User: The target is a SPOR domain-containing protein from Actinocatenispora, possibly just one domain of it: MTVVRGWWNGQDDPVRRQQVVIHERSGRWRVDHLGPRESYEYVSCADPRQADAEAARFLARGTGWRPLT

The starting nanobody, numbered sequentially along its chain, is: QVQLVEYGGGSVQAGGYLRLSCVASGSTDPILHYGWYRQAPGKERELVASISLFGITSYADSVKGRFTISRDNAKNTVYLQMNSLKPEDTAVYYCAALDLSDNPQRYWGQGTQVTVSS

Model: All structures and effects here are computed predictions, with no experimental confirmation.

User: Is the S50V+S101D+P104L mutant predicted to be a better binder than the starting design?

Model: No, its predicted binding is far poorer. In the starting design, CDR2's S50 only grazes the target, while in CDR3 S101 makes a backbone hydrogen bond to target R30 and P104 rests against target R30, Y40 and Y42. The mutant has no reliable pose, so the loss cannot be traced to one edit. The starting design remains the incumbent.

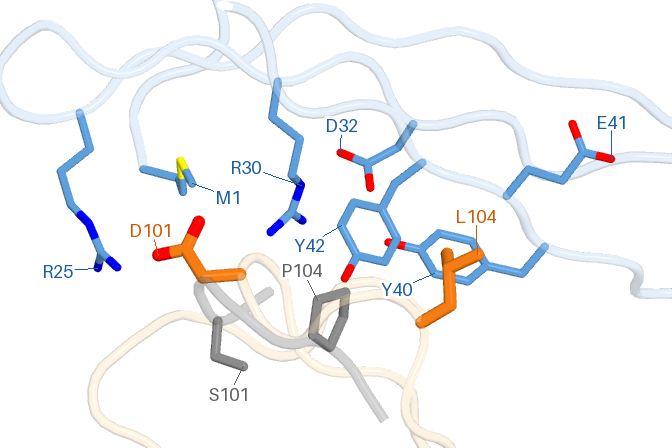
P104L and S101D laid onto the earlier pose near target R30, Y40 and Y42, with old side chains gray, new ones orange and target residues blue. Throughout, dashed lines are the polar contacts of just the one model drawn; the text counts only contacts that most of the models share.

User: Is Y59H a neutral change for predicted binding?

Model: Yes, it is predicted to be neutral, and the incumbent stays. This CDR2 position barely reaches target D12 and P14 with either ring, so there is probably little to gain or lose.

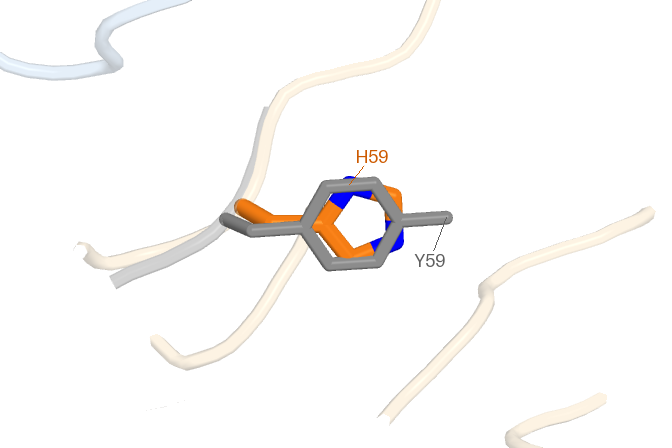
Y59H, with no target residue close enough to be drawn.

User: Is I56L+S58N+D102S expected to bind the target worse?

Model: Yes, worse in the prediction. In CDR2, I56 packs against target W8, R17 and L68, and S58 against target P14. CDR3's D102 forms salt bridges with target R25 and R28. Serine cannot keep that charge pairing, but with three edits and no dependable pose, the cause stays open.

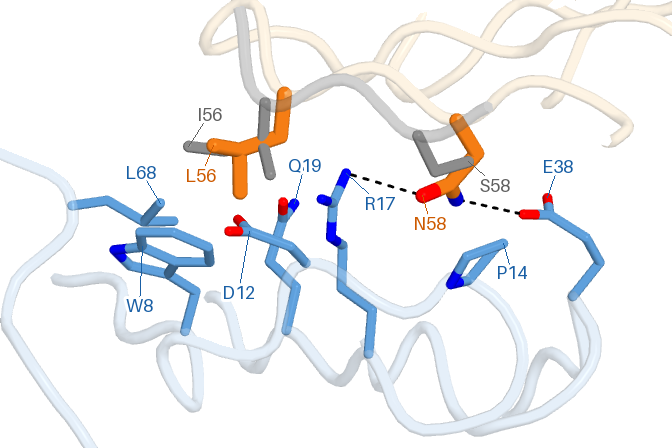
I56L and S58N near target W8, P14, R17 and L68.

User: In what direction, if any, would H33F+S52L+I56V move predicted binding?

Model: Downward. CDR1's H33 hydrogen-bonds to target E38 and CDR2's S52 to target Q19. The replacement side chains can make neither bond, and valine offers less surface than I56 to target W8 and L68. Any of these might matter, and the mutant's placement is too uncertain to separate them.

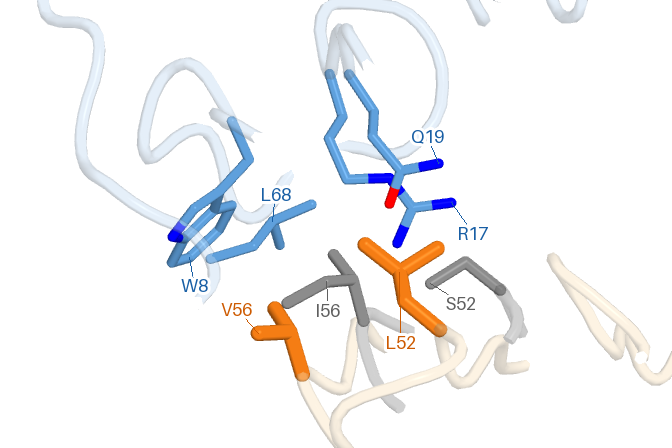
I56V and S52L near target W8, R17, Q19 and L68.

User: Does L98I make a better predicted binder than the incumbent?

Model: Yes, it is the better binder by prediction and becomes the incumbent. This CDR3 residue packs against target Y40 both before and after. The contacts don't explain the gain, though isoleucine's branch near the backbone may steady the loop.

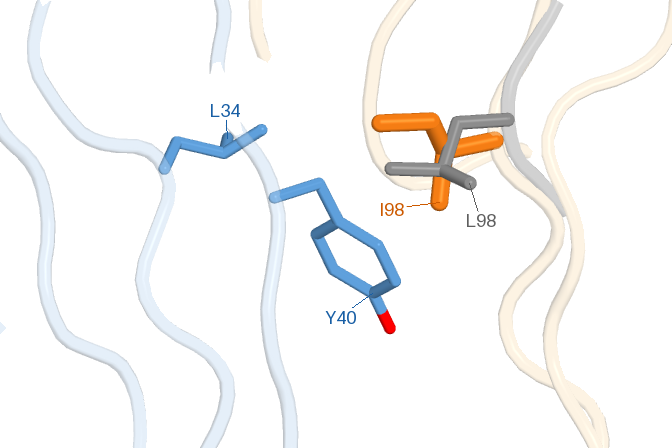
L98I beside target L34 and Y40.

User: Is H33E+S101G neutral as far as modelled binding goes?

Model: No, it is predicted to be beneficial, and both edits carry forward. Binder position 33 gives up its hydrogen bond to target E38 for a salt bridge with target R17, while still touching target L34. G101 keeps the backbone bond to target R30, and binder D99 adds another. An acid suits the nearby arginine and glycine may let CDR3 settle, but neither edit can take the credit alone.

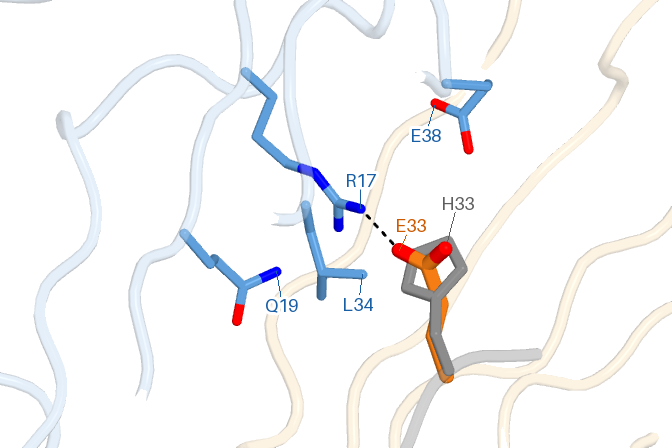
H33E among target R17, Q19, L34 and E38.

User: Is S52L by itself going to bind worse, according to the prediction?

Model: Yes, it is predicted to bind worse, so it is not kept. The serine's hydrogen bond to target Q19 gives way to leucine packing against target R17 and Q19. Nearby, binder F54 trades target V21 for T69. In this pose the leucine lands among polar side chains, which probably repays the lost bond poorly.

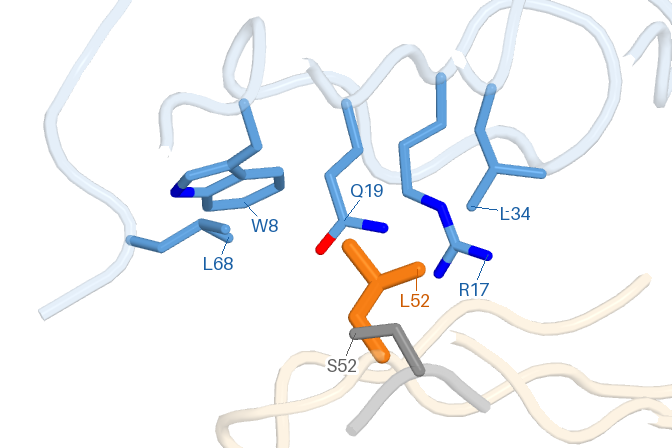
S52L near target W8, R17, Q19 and L68.

User: Which way, if at all, does P104Y shift predicted binding?

Model: Sharply downward. The compact proline fits against target R30, Y40 and Y42, whereas the tyrosine mutant finds no convincing pose. A large aromatic ring may simply be too much for that space.

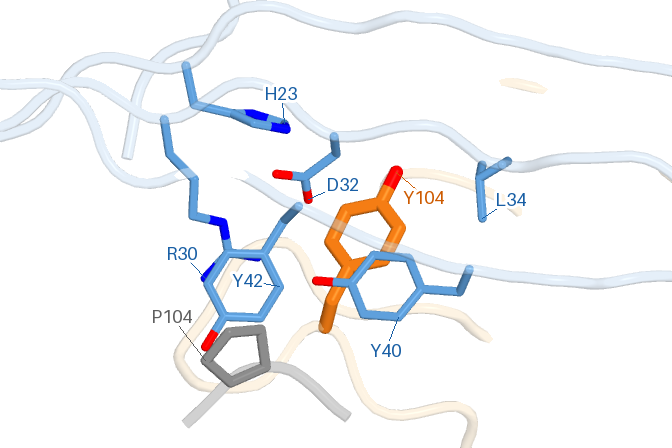
P104Y near target R30, Y40 and Y42.

User: Is D29Y+S58Y+P104F predicted to outdo the incumbent?

Model: No, it is a far poorer binder in the prediction, with no trustworthy pose. CDR1's D29 loses the charge behind its salt bridge to target R25, and S58, which lies against target P14 and R17, becomes much bulkier. Phenylalanine at 104 may share tyrosine's problem, though it is not isolated here.

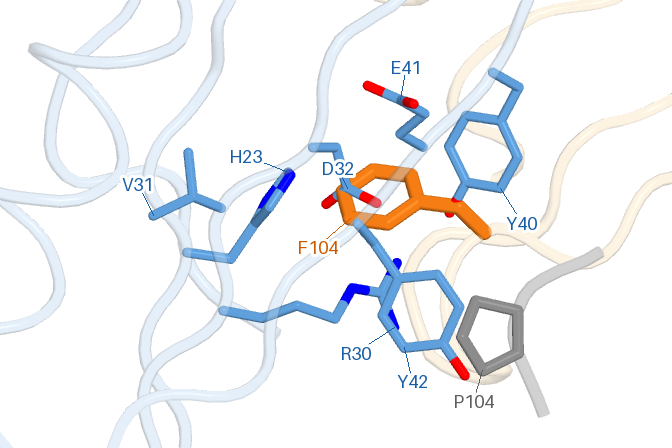
P104F laid onto the earlier pose near target R30, Y40 and Y42.

User: Would R106M leave predicted binding unchanged?

Model: No, it is predicted to be strongly detrimental. CDR3's R106 hydrogen-bonds to the backbone of target E38, while methionine makes no lasting target contact. Binder L100 also loses touch with target M1. The position seems to need a positive, hydrogen-bonding tip, which methionine lacks.

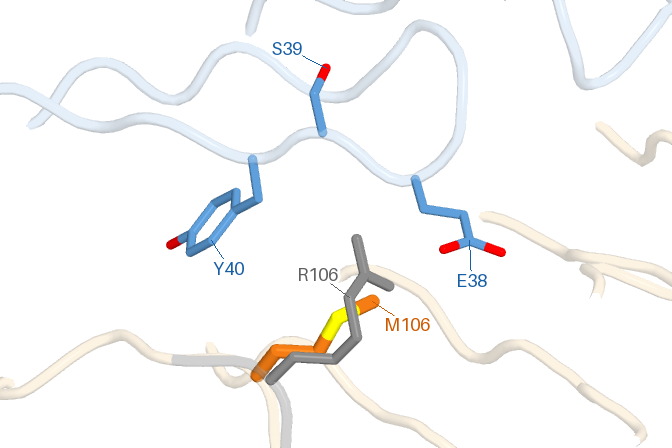
R106M beside target E38, S39 and Y40.

User: Is L32I+G101S expected to bind worse?

Model: Yes, much worse by prediction, and its pose is unresolved. In the incumbent, CDR1's L32 packs against target D32 and L34, and G101 bonds through its backbone to target R30. Serine made that bond in the starting design too, so it is not inherently incompatible. Either the reshaped side chain at 32 or the loss of glycine could be responsible.

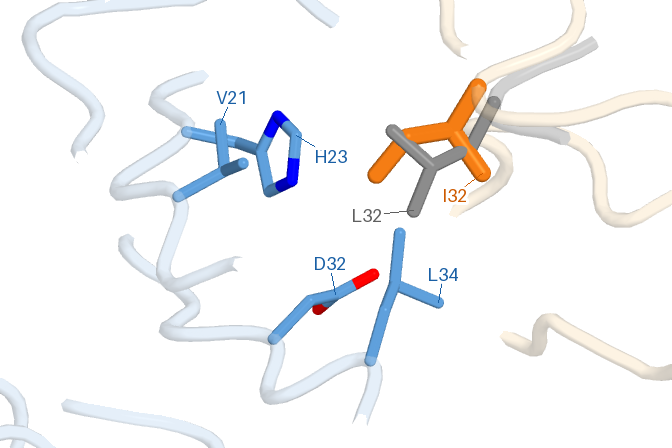
L32I near target V21, H23, D32 and L34.

User: In what direction, if any, does L53I move modelled binding?

Model: Upward, making it the new incumbent. Either side chain at this CDR2 position only brushes target V3. Around it, binder F54 gains contact with target G6 and S58 bonds to the backbone of target D12, while S50 loses a bond to target R17. The benefit may come indirectly, from how the loop sits.

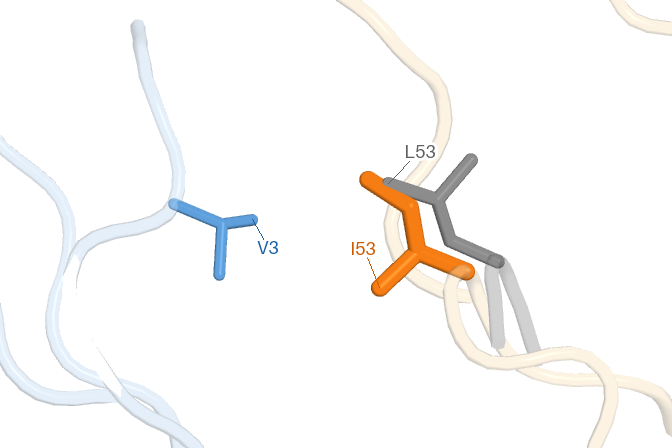
L53I beside target V3.

User: Is S52L+S58I+R106K a better predicted binder than the incumbent?

Model: Yes, it is predicted to be better, and all three edits carry forward. The pose shifts. L52 gives up serine's bond to target Q19 and packs against target W8 and L68, while I58 packs against target W8 and D12. K106 forms a salt bridge with target E38, and the arginine's unfavorable closeness to target R17 is gone. Binder E33 now bonds to target Q19, and S50 to target R17.

S52L lowered predicted binding on its own, but here the leucine reaches nonpolar partners. Its value apparently depends on the surrounding residues and pose.

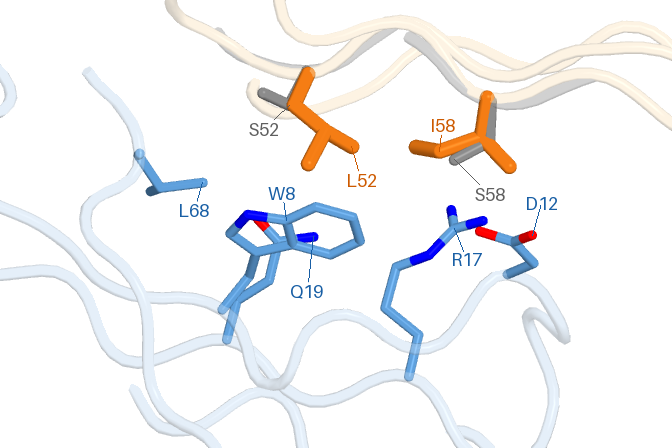
S58I and S52L near target W8, D12 and L68, with the old binder laid onto the new pose.

User: Is P104I neutral for predicted binding?

Model: Yes, about neutral in the prediction, so proline stays. Isoleucine keeps the contact with target Y40 and exchanges target Y42 for D32 and L34, while binder I98 loses its hold on target Y40. These changes may roughly cancel. Proline is evidently not essential in this pose.

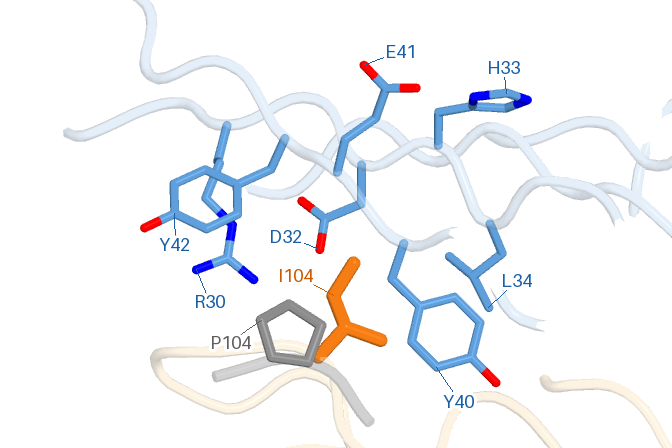
P104I near target D32, L34, Y40 and Y42.

User: Is I98F+D102Q predicted to bind worse?

Model: Yes, predicted binding is worse. F98 meets the same target residues as isoleucine, L34 and Y40, and position 102 now hardly touches the target with either side chain. Binder P104 loses target Y42, and framework Y37 loses target P14. The larger ring may nudge its neighbors away, but the lost charge could also contribute.

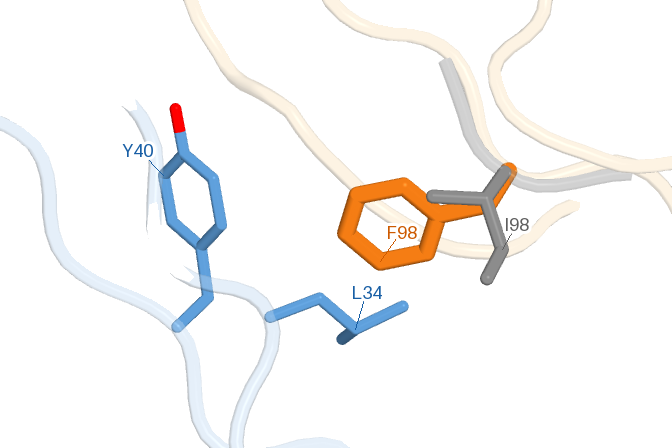
I98F beside target L34 and Y40.

User: Where, if anywhere, would E33Y+G101T+P104V take predicted binding?

Model: Far downward, with no credible pose. Tyrosine cannot keep E33's salt bridge to target R17. Threonine adds a branched side chain where G101's backbone meets target R30, and valine replaces the proline lying against target Y40 and Y42. Since isoleucine is tolerated at 104, the other two edits look more suspect, though that is only an inference.

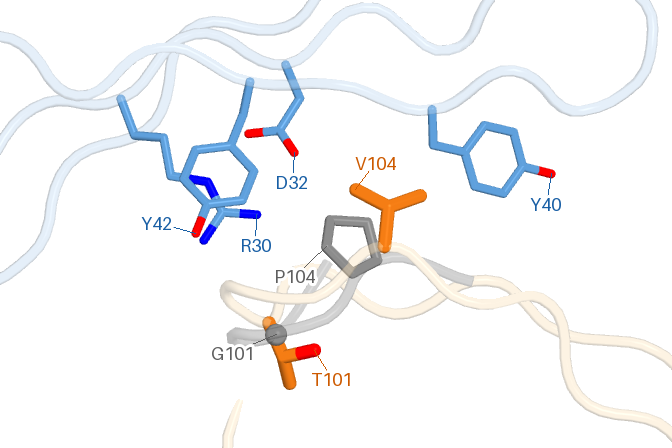
P104V and G101T laid onto the earlier pose near target R30, D32, Y40 and Y42.

User: Does L52Y+I56V+G101R beat the incumbent in predicted binding?

Model: No, it is predicted to be far poorer and cannot be placed with confidence. L52 and I56 both pack against target W8 and L68, and the edits enlarge one while shrinking the other. Arginine at 101 would also bring a positive charge near target R30. The combination doesn't reveal which matters most.

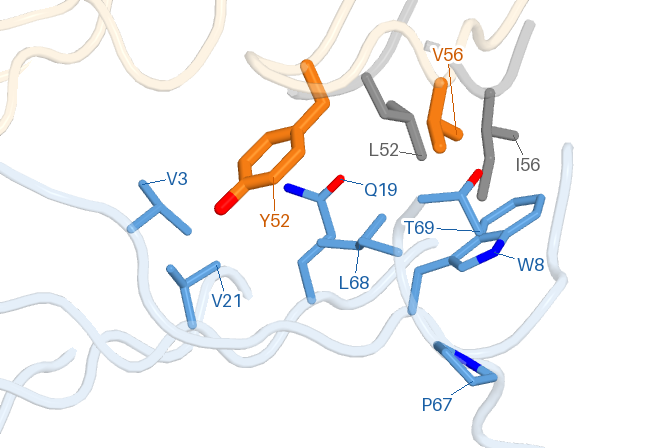
L52Y and I56V near target W8, Q19 and L68.

User: Is L52Y alone a neutral change in the prediction?

Model: No, it is predicted to be severely detrimental, again without a settled pose. Leucine fits against target W8 and L68, where tyrosine's long, rigid ring probably lacks room. This edit alone could account for the previous mutant's drop, which therefore says little about I56V or G101R.

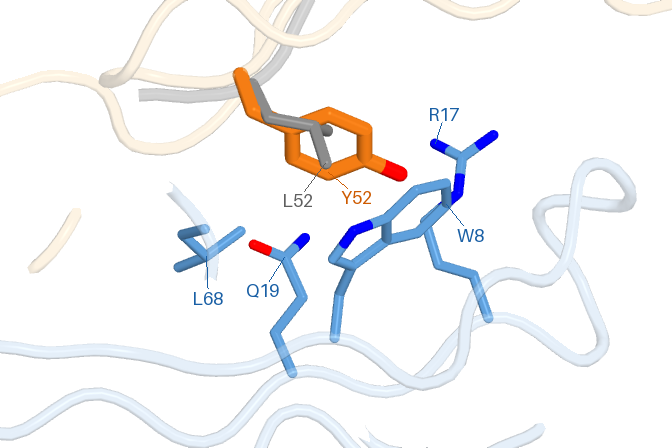
L52Y laid onto the earlier pose near target W8, R17, Q19 and L68.

User: Which design is best overall, and what does this target want from a binder?

Model: The best carries H33E+S52L+L53I+S58I+L98I+S101G+R106K. It has a confidently modelled interface and is predicted to bind far better than the starting design.

Its sequence is: QVQLVEYGGGSVQAGGYLRLSCVASGSTDPILEYGWYRQAPGKERELVASILIFGITIYADSVKGRFTISRDNAKNTVYLQMNSLKPEDTAVYYCAAIDLGDNPQKYWGQGTQVTVSS

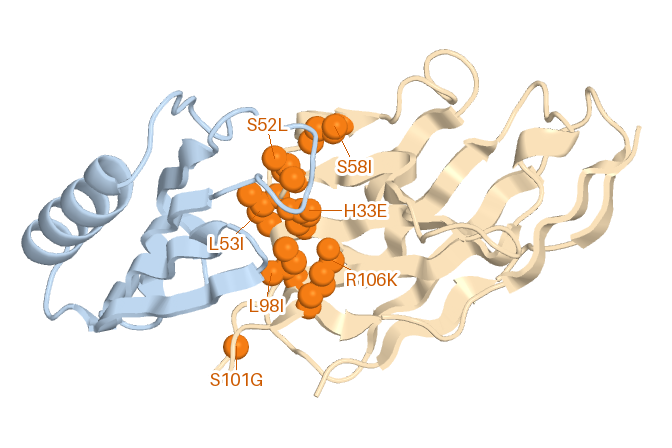
The final complex, with the target pale blue, the binder pale orange and side chains that differ from the start as orange spheres.

The predictions favor a hydrophobic CDR2, with L52, I56 and I58 around target W8, F54 against target V3, L68 and T69, and isoleucine at 53. Framework Y37 and L47 cover target P14. In CDR3, they favor compact nonpolar residues near target Y40: isoleucine at 98, and proline or isoleucine at 104. The backbones of binder L100 and G101 hold target R30.

Complementary charges complete the predicted interface, with binder D29 facing target R25, E33 facing target R17, and K106 facing target E38. Several of these residues arrived in combinations, so their individual worth is uncertain.

The predictions argue against tyrosine at 52 or 104 and against exchanging the positive side chain at 106 for methionine. They also caution against leucine at 52 unless the pose lets it reach target W8 and L68.